A lone tryptophan marked one edge of the binding site, on a loop beside leucine-rich helices bordered by charged side chains. The target was a serine-threonine/tyrosine-protein kinase catalytic domain-containing protein from fabids, and the binder was a nanobody.

Target sequence: MLKINAKSDVYSYGVVLLEIITRKRPVDPSFTDGQHVIQWVRGHLKSKKDPVEILDPKLQGYPDTQIQEMLQALGISLLCTSNWADDRPTMKDMMALLREI

Starting nanobody: QVQLQESGGGLVQPGGSLRLSCAASGFTFFITAMGWFRQAPGKEREFVAASRRIGGRTNYADSVKGRFTISTDNAKNTVYLQMNSLNSGDTAVYYCAAGLVGSRRLRKPDDADYWGQGTQVTVSS

Predicted complex (target, then binder):
């Protein structure tokens, strides 16, 4: 029995979640050099800038607990979009991680 | 923005045990792996053990398998390294390391995004 591309489904979900959290398109006109939102987020984190800047600007004034939940969701979305399929969670694990927020 | 604080190093006789601790503070939400590296004098920093926050998987350097155990307390953002059956080859400064989301495995020094200041472990006869 062939498995449907479950890891590709997790990846696609991760991109959708990134779009929701950041309010950026996957290849957003605001990004330099045509980079993908995944690279944009990872670059921001590597530069040691405040990770709150990644979030939708309308969310940045929310209470710290809600900001923490959104940042956790952002972390899950980046795991789902790992370059290596074996490093991605399963769909079941992803849903469990999201429920724990 | 993430700070790592190690403790638990010291002097121990061969065959003895030590338990290292490392507490993470600050914006820990993007940490997906924590682990331990070590550096003996005149040598490059080398991987010892790592634990992934998601899925709970652990990995060990071959030289420490069966003797060292990595564990975590996620509520305290703390990782531990139980070191048993220590020998002179284990003498080194042990560094806590953390990898941000996107770090593949925390297996090489370049995989780490944050480092602690290190704690000395000395195994002497």
């Amino acid at each position: 029995m062939l498995k449907i591309n479950a890891k590709s489904d997790v990846y696609s979900y991760g991109v959708v979640l990134l779009e929701i959290i950041t309010r950026k398109r996957p290849v957003d006109p605001s990004f330099t050099d045509g980079q993908h939102v995944i690279q944009w987020v990872r670059g921001h984190l590597k530069s040691k800038k405040d990770p709150v800047e990644i979030l939708d600007p309308k969310l940045q004034g929310y209470p710290d607990t809600q900001i923490q939940e959104m940042l956790q969701a952002l972390g899950i979305s980046l795991l789902c979009t790992s370059n290596w399929a074996d490093d991605r969670p399963t769909m079941k694990d992803m849903m469990a991680l999201l429920r724990e927020i | 923005q993430v700070q790592l604080q190690e403790s638990g190093g010291g002097l121990v006789q061969p065959g003895g045990s030590l338990r290292l601790s490392c507490a993470a503070s600050g914006f820990t939400f993007f940490i997906t792996a924590m682990g331990w590296f070590r550096q003996a004098p005149g040598k490059e920093r080398e991987f010892v053990a790592a634990s992934r926050r998601i899925g709970g998987r652990t990995n060990y350097a071959d030289s420490v398998k069966g003797r060292f155990t990595i564990s975590t307390d996620n509520a305290k953002n703390t990782v531990y390294l139980q070191m048993n059956s220590l020998n002179s080859g284990d003498t080194a400064v042990y560094y806590c390391a953390a990898g941000l989301v996107g770090s593949r495995r925390l297996r090489k020094p370049d995989d780490a995004d944050y480092w602690g200041q290190g704690t000395q472990v000395t195994v002497s006869s």

All structures and binding effects described here were predicted by computation, and none was measured. Numbering runs sequentially along each chain and follows no antibody scheme. Each variant was made from the best design so far, called the reference, and compared with it.

## Variant 1

Phe30 to Trp in CDR1 was paired with Arg105 to Lys in CDR3. The starting nanobody could not be placed reliably on the target, so the original contacts were unknown. The pair was predicted to weaken binding. Placement remained uncertain, leaving the result unexplained.

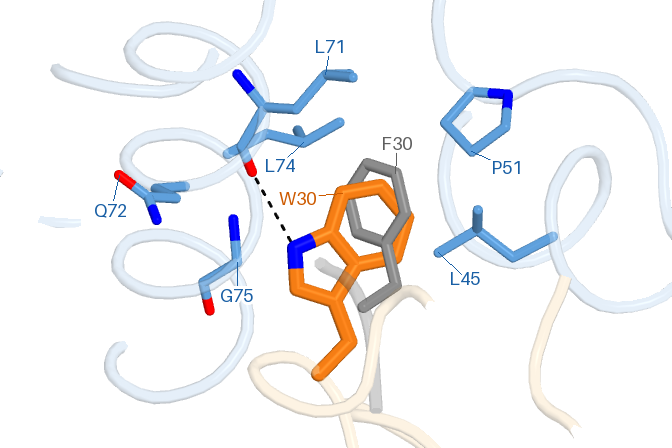
Phe30 to Trp, with the old side chain gray, the new one orange, and target residues including Leu45, Pro51 and Leu71 blue. Each close-up shows one of several predicted models, with close polar atoms joined by dashes; a bond that most other predictions lack is treated as absent in the text.

## Variant 2

Phe30 to Arg, Ile54 to Leu and Tyr114 to Phe altered one residue in each CDR, again without known contacts. The calculation disfavored them and offered no dependable structure to show why.

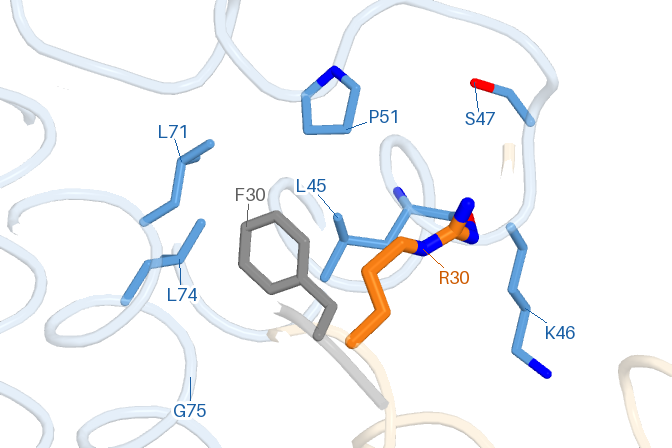
Phe30 to Arg, with target Leu45, Lys46 and Pro51.

## Variant 3

Ser103 to Ala and Arg104 to Gly trimmed neighboring CDR3 residues whose partners were unknown. Predicted binding was essentially unchanged, and the starting design remained the reference. Ala103 only grazed target Arg42, and Gly104 found no lasting partner.

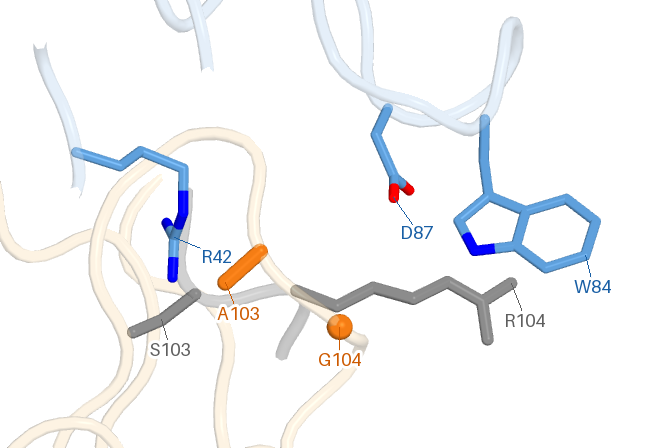
Ser103 to Ala and Arg104 to Gly, with target Arg42, Trp84 and Asp87.

## Variant 4

Gly102 to Glu and Arg104 to Lys altered the same unplaced loop. The variant came out about level in the prediction and was not kept. Its position on the target was still unresolved.

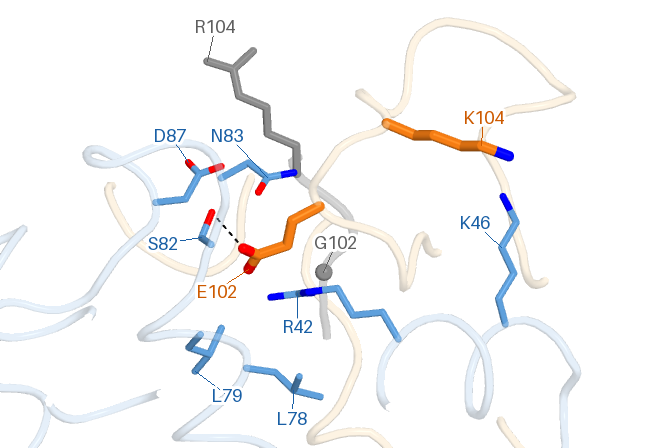
Gly102 to Glu and Arg104 to Lys, with target Arg42, Asn83 and Asp87.

## Variant 5

Phe27 to Tyr and Phe30 to Tyr added hydroxyls to CDR1, while Arg52 to Ser removed a charge from CDR2. None of these positions had established contacts. The calculation showed no clear preference and no reliable pose, so the reference stood.

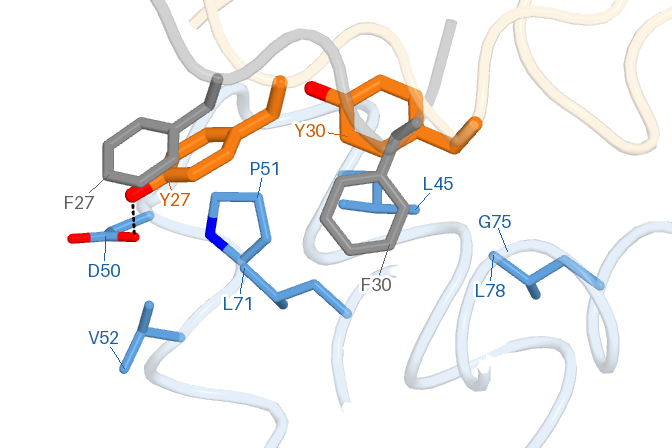
Phe27 to Tyr and Phe30 to Tyr, with target Leu45, Pro51 and Leu71.

## Variant 6

Ile31 to Leu in CDR1 accompanied Ser103 to Glu in CDR3, both at positions with undefined contacts. Together they were predicted to strengthen binding, and this variant became the reference.

The nanobody now had a credible pose, with Glu103 against target Asn83 and Leu31 making no steady contact. The longer polar side chain may have helped position CDR3, although neither change was tested alone.

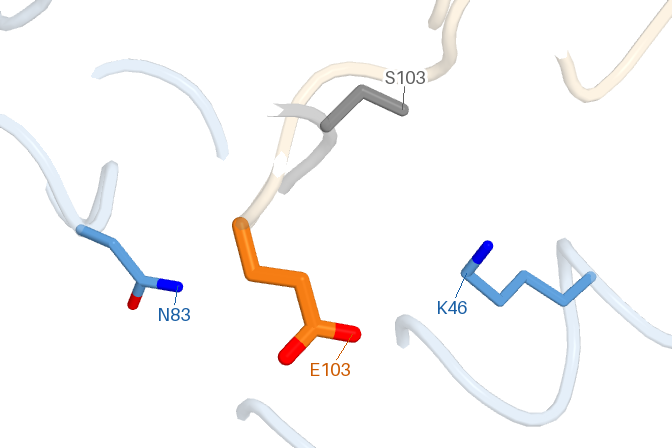
Ser103 to Glu, with target Lys46 and Asn83 and the old binder laid onto the new pose.

## Variant 7

Phe30 to Asn was combined with Gly55 to Thr in CDR2 and Arg104 to Gly. Only Phe30 had engaged the target, resting among Leu45, Pro51, Leu71, Leu74 and Gly75. The variant was a poorer predicted binder.

Asn30 retained only target Leu45. Thr55 reached target Asp87, and binder Gln1 hydrogen-bonded to the backbone of target Lys49, but these gains probably could not replace a ring covering a nonpolar patch.

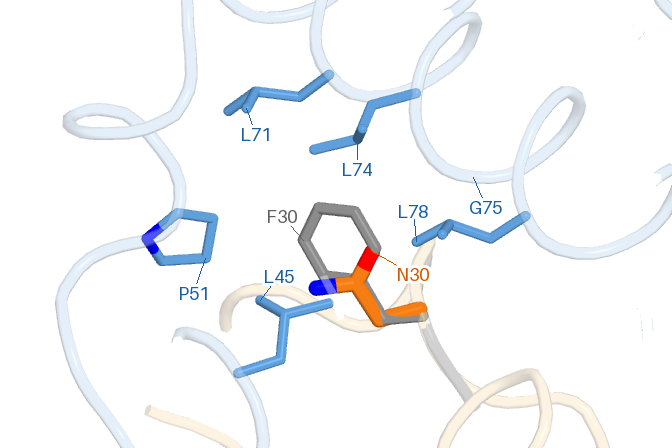
Phe30 to Asn, with target Leu45, Pro51, Leu71 and Leu74.

## Variant 8

The changes were Phe29 to Lys, Arg57 to Lys and Gly102 to Thr. On the target, Phe29 had touched Gln72, Arg57 of CDR2 had formed a salt bridge with Asp86, and Gly102 had brushed Arg42 and Asn83. This set came out behind in the prediction.

Lys29 scarcely reached Gln72 and Lys57 lost the bridge, which may have outweighed a new hydrogen bond from the Thr102 backbone to Arg42. Lysine preserves arginine's charge but not its reach.

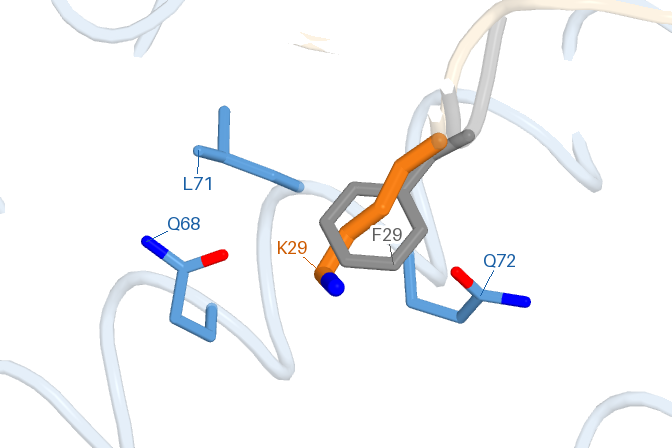
Phe29 to Lys, with target Gln68, Leu71 and Gln72.

## Variant 9

Ile54 to Leu and Val101 to Tyr replaced residues that both lay against target Leu79, with Val101 also touching Leu78. The calculation disfavored the pair.

Leu54 added target Pro89 and Leu97, but Tyr101 left the leucines for target Arg42 and Lys46. Binder Leu100 and Asp113 lost their contacts with Lys46, suggesting that the ring was too bulky for valine's place and displaced its neighbors.

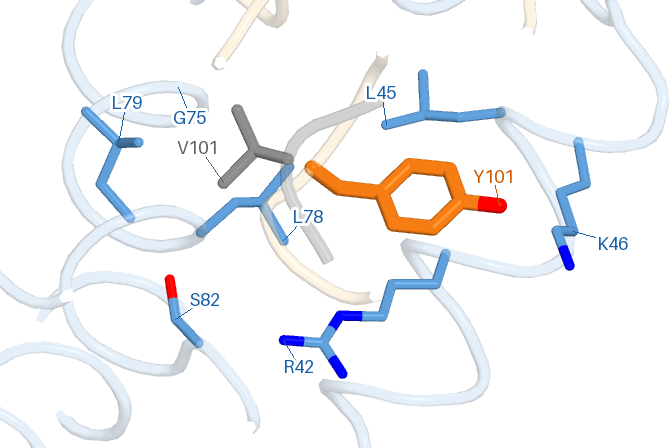
Val101 to Tyr, with target Arg42, Lys46, Leu78 and Leu79.

## Variant 10

Phe30 to Gly removed the ring from the target's nonpolar patch, and Glu103 to Arg reversed the charge beside target Asn83. Binding was predicted to weaken, and the nanobody could no longer be placed with confidence. Lost packing or repulsion from the target's basic residues could have contributed.

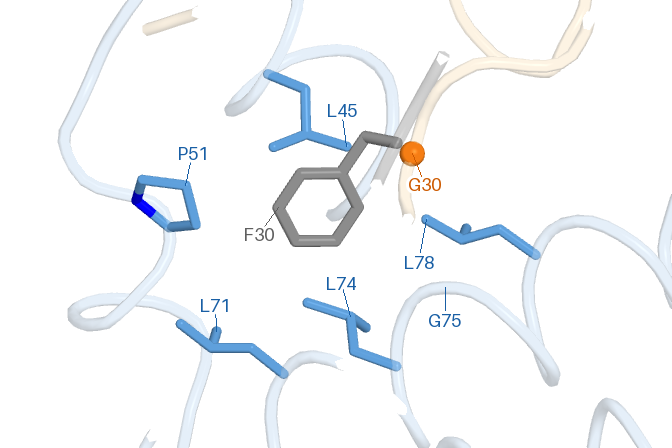
Phe30 to Gly, with target Leu45, Pro51 and Leu74.

## Variant 11

Arg57 to Lys and Tyr114 to Ile changed the partners of target Asp86 and Lys48, respectively. The result was a poorer predicted binder. No trustworthy pose emerged, so the cause could not be traced.

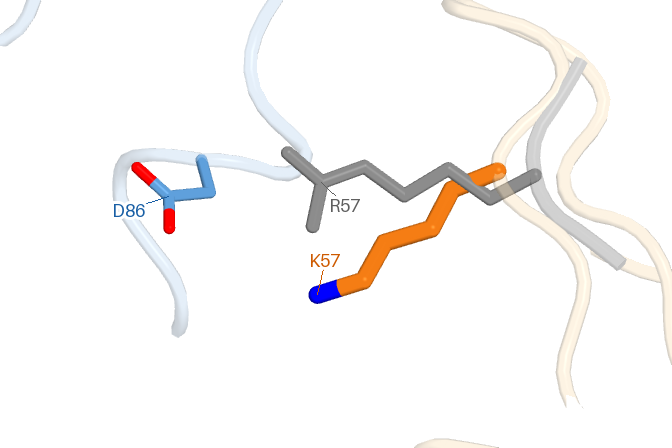
Arg57 to Lys, with target Asp86.

## Variant 12

Phe30 to Asn, Ile54 to Val and Arg104 to Gly were made together. Phe30 had covered the nonpolar patch, Ile54 had touched target Leu79, and Arg104 had lacked a stable partner. The variant fell behind in the prediction.

Val54 kept Leu79 and Glu103 gained target Arg42, but Asn30 again held only Leu45. Uncovering the patch was the likeliest cost.

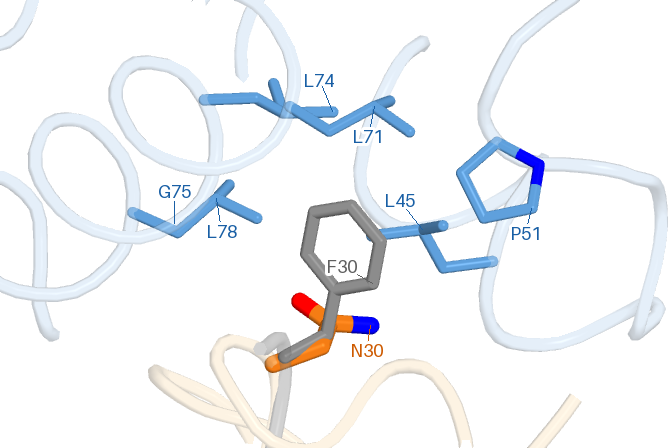
Phe30 to Asn, with target Leu45, Leu71, Leu74 and Gly75.

## Variant 13

Arg52 to Ile replaced a residue salt-bridged to target Asp87, while Ala112 to Val altered a CDR3 position with no steady contact. The calculation favored the pair, and both changes were carried forward.

Ile52 lay against target Leu79 and Asp87, Val112 stayed unengaged, and the pose shifted. Leu31 settled onto target Pro51 and Leu74, while Phe30 left Leu45 and Pro51 and took over Gln72 from binder Phe29. Better nonpolar packing may have repaid the lost bridge, though the two changes were not separated.

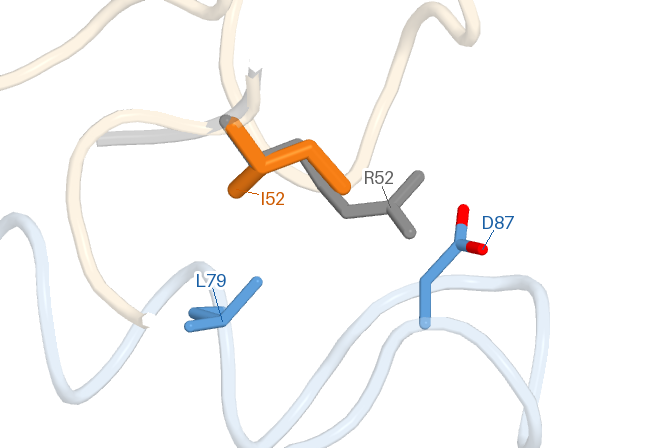
Arg52 to Ile, with target Leu79 and Asp87 and the old binder laid onto the new pose.

## Variant 14

Thr32 to Tyr in CDR1 joined Arg104 to Gly and Lys108 to Arg in CDR3. Of the old residues, only Arg104 had even grazed the target, at Trp84. This variant came out ahead in the prediction and became the reference.

Direct contacts explained little: Tyr32 brushed target Leu45, Gly104 brushed Trp84, and Arg108 had no persistent partner. CDR3 may have seated better overall, since Leu100 gained target Arg42, Asp113 packed against Lys46, and the Glu103 backbone hydrogen-bonded to Asn83. However, Glu103 lost a salt bridge to target Lys46, and Phe27 left target Pro51.

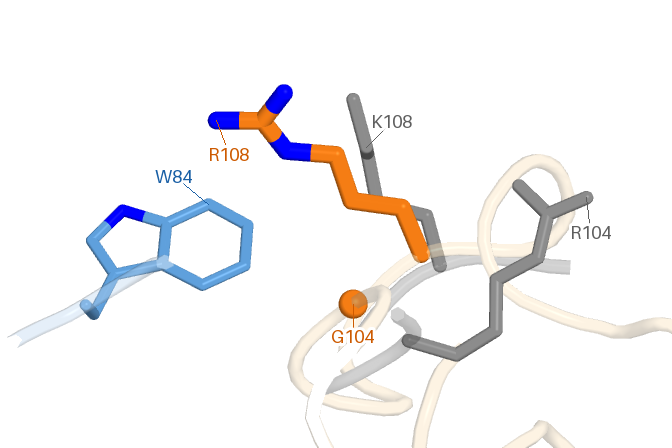
Arg104 to Gly and Lys108 to Arg, with target Trp84.

## Variant 15

Gly102 to Val was paired with Tyr114 to Phe. Gly102 had shared a backbone-to-backbone hydrogen bond with target Asn83, and Tyr114 had rested on target Lys48. The variant was a far poorer predicted binder.

Phe114 kept its contact, whereas Val102 lost the hydrogen bond and pressed against target Arg42. Leu100 and Glu103 lost their packing and salt bridge with Arg42, respectively, and Val101 left target Leu78. A branched side chain probably did not fit where glycine had let the backbones approach.

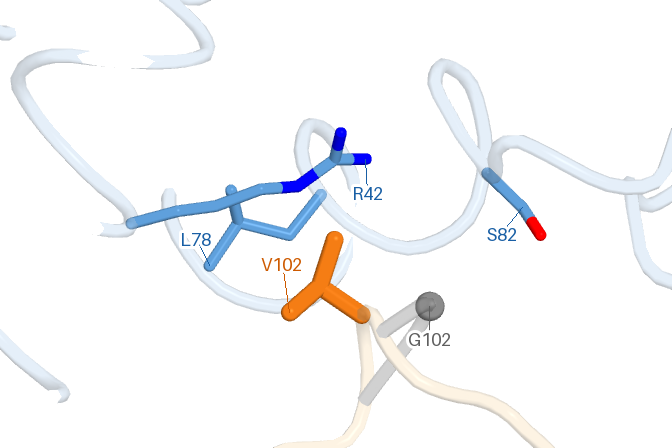
Gly102 to Val, with target Arg42, Leu78 and Ser82.

## Variant 16

Phe30 to Asn accompanied Leu100 to Ile in CDR3. In the reference, Phe30 touched target Gln72, and Leu100 touched target Arg42, Leu45 and Lys46. The changes were predicted to strengthen binding and were kept.

Asn30 retained Gln72 and hydrogen-bonded to the backbone of target Leu71, while Ile100 held Leu45 and Lys46. Asparagine had appeared in two disfavored variants, but with Leu31 now on the nonpolar patch, position 30 could plausibly accept a polar group. Its contribution could not be separated from that of Ile100.

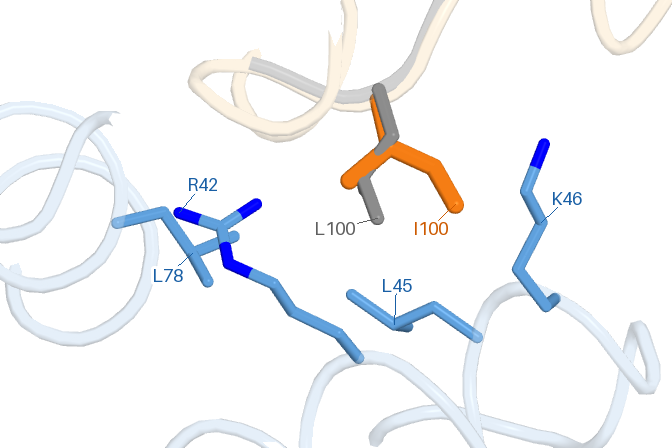
Leu100 to Ile, with target Arg42, Leu45, Lys46 and Leu78.

## The resulting design

Variant 16 was the best overall and a far better predicted binder than the start, with a confidently modelled interface. It combined the changes from variants 6, 13, 14 and 16.

Final sequence: QVQLQESGGGLVQPGGSLRLSCAASGFTFNLYAMGWFRQAPGKEREFVAASIRIGGRTNYADSVKGRFTISTDNAKNTVYLQMNSLNSGDTAVYYCAAGIVGEGRLRRPDDVDYWGQGTQVTVSS

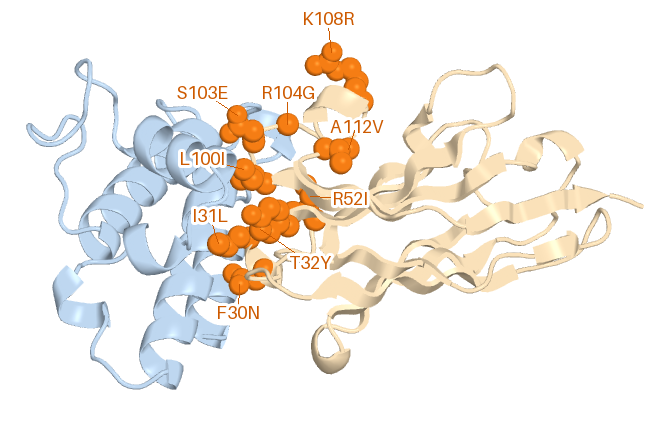
The final complex, with the target pale blue, the binder pale orange and side chains that differ from the start as orange spheres.

The predictions favored aliphatic side chains over the target's helices: Leu31 on Pro51 and Leu74, Ile54 on Gly75, Leu79 and Leu97, Ile100 on Leu45 and Lys46, and Val101 on Leu78 and Leu79. Complementary charges surrounded this core, with binder Glu103, Asp113 and Arg105 bridging to target Arg42, Lys46 and Asp87, respectively. Arg105 also lay against the target's Trp84, and Tyr114 against its Lys48. Binder Asn30 and Arg57 hydrogen-bonded to the target backbone, while the CDR3 backbone from 101 to 103 bonded to target Arg42 and Asn83.

The calculations disfavored variants with added bulk at 101 or valine at 102, arginine at 103, or lysine at 57, although each came with other changes. Removing the ring at 30 was favored only after Leu31 had moved onto the nonpolar patch, suggesting that this surface needed cover from one residue or another.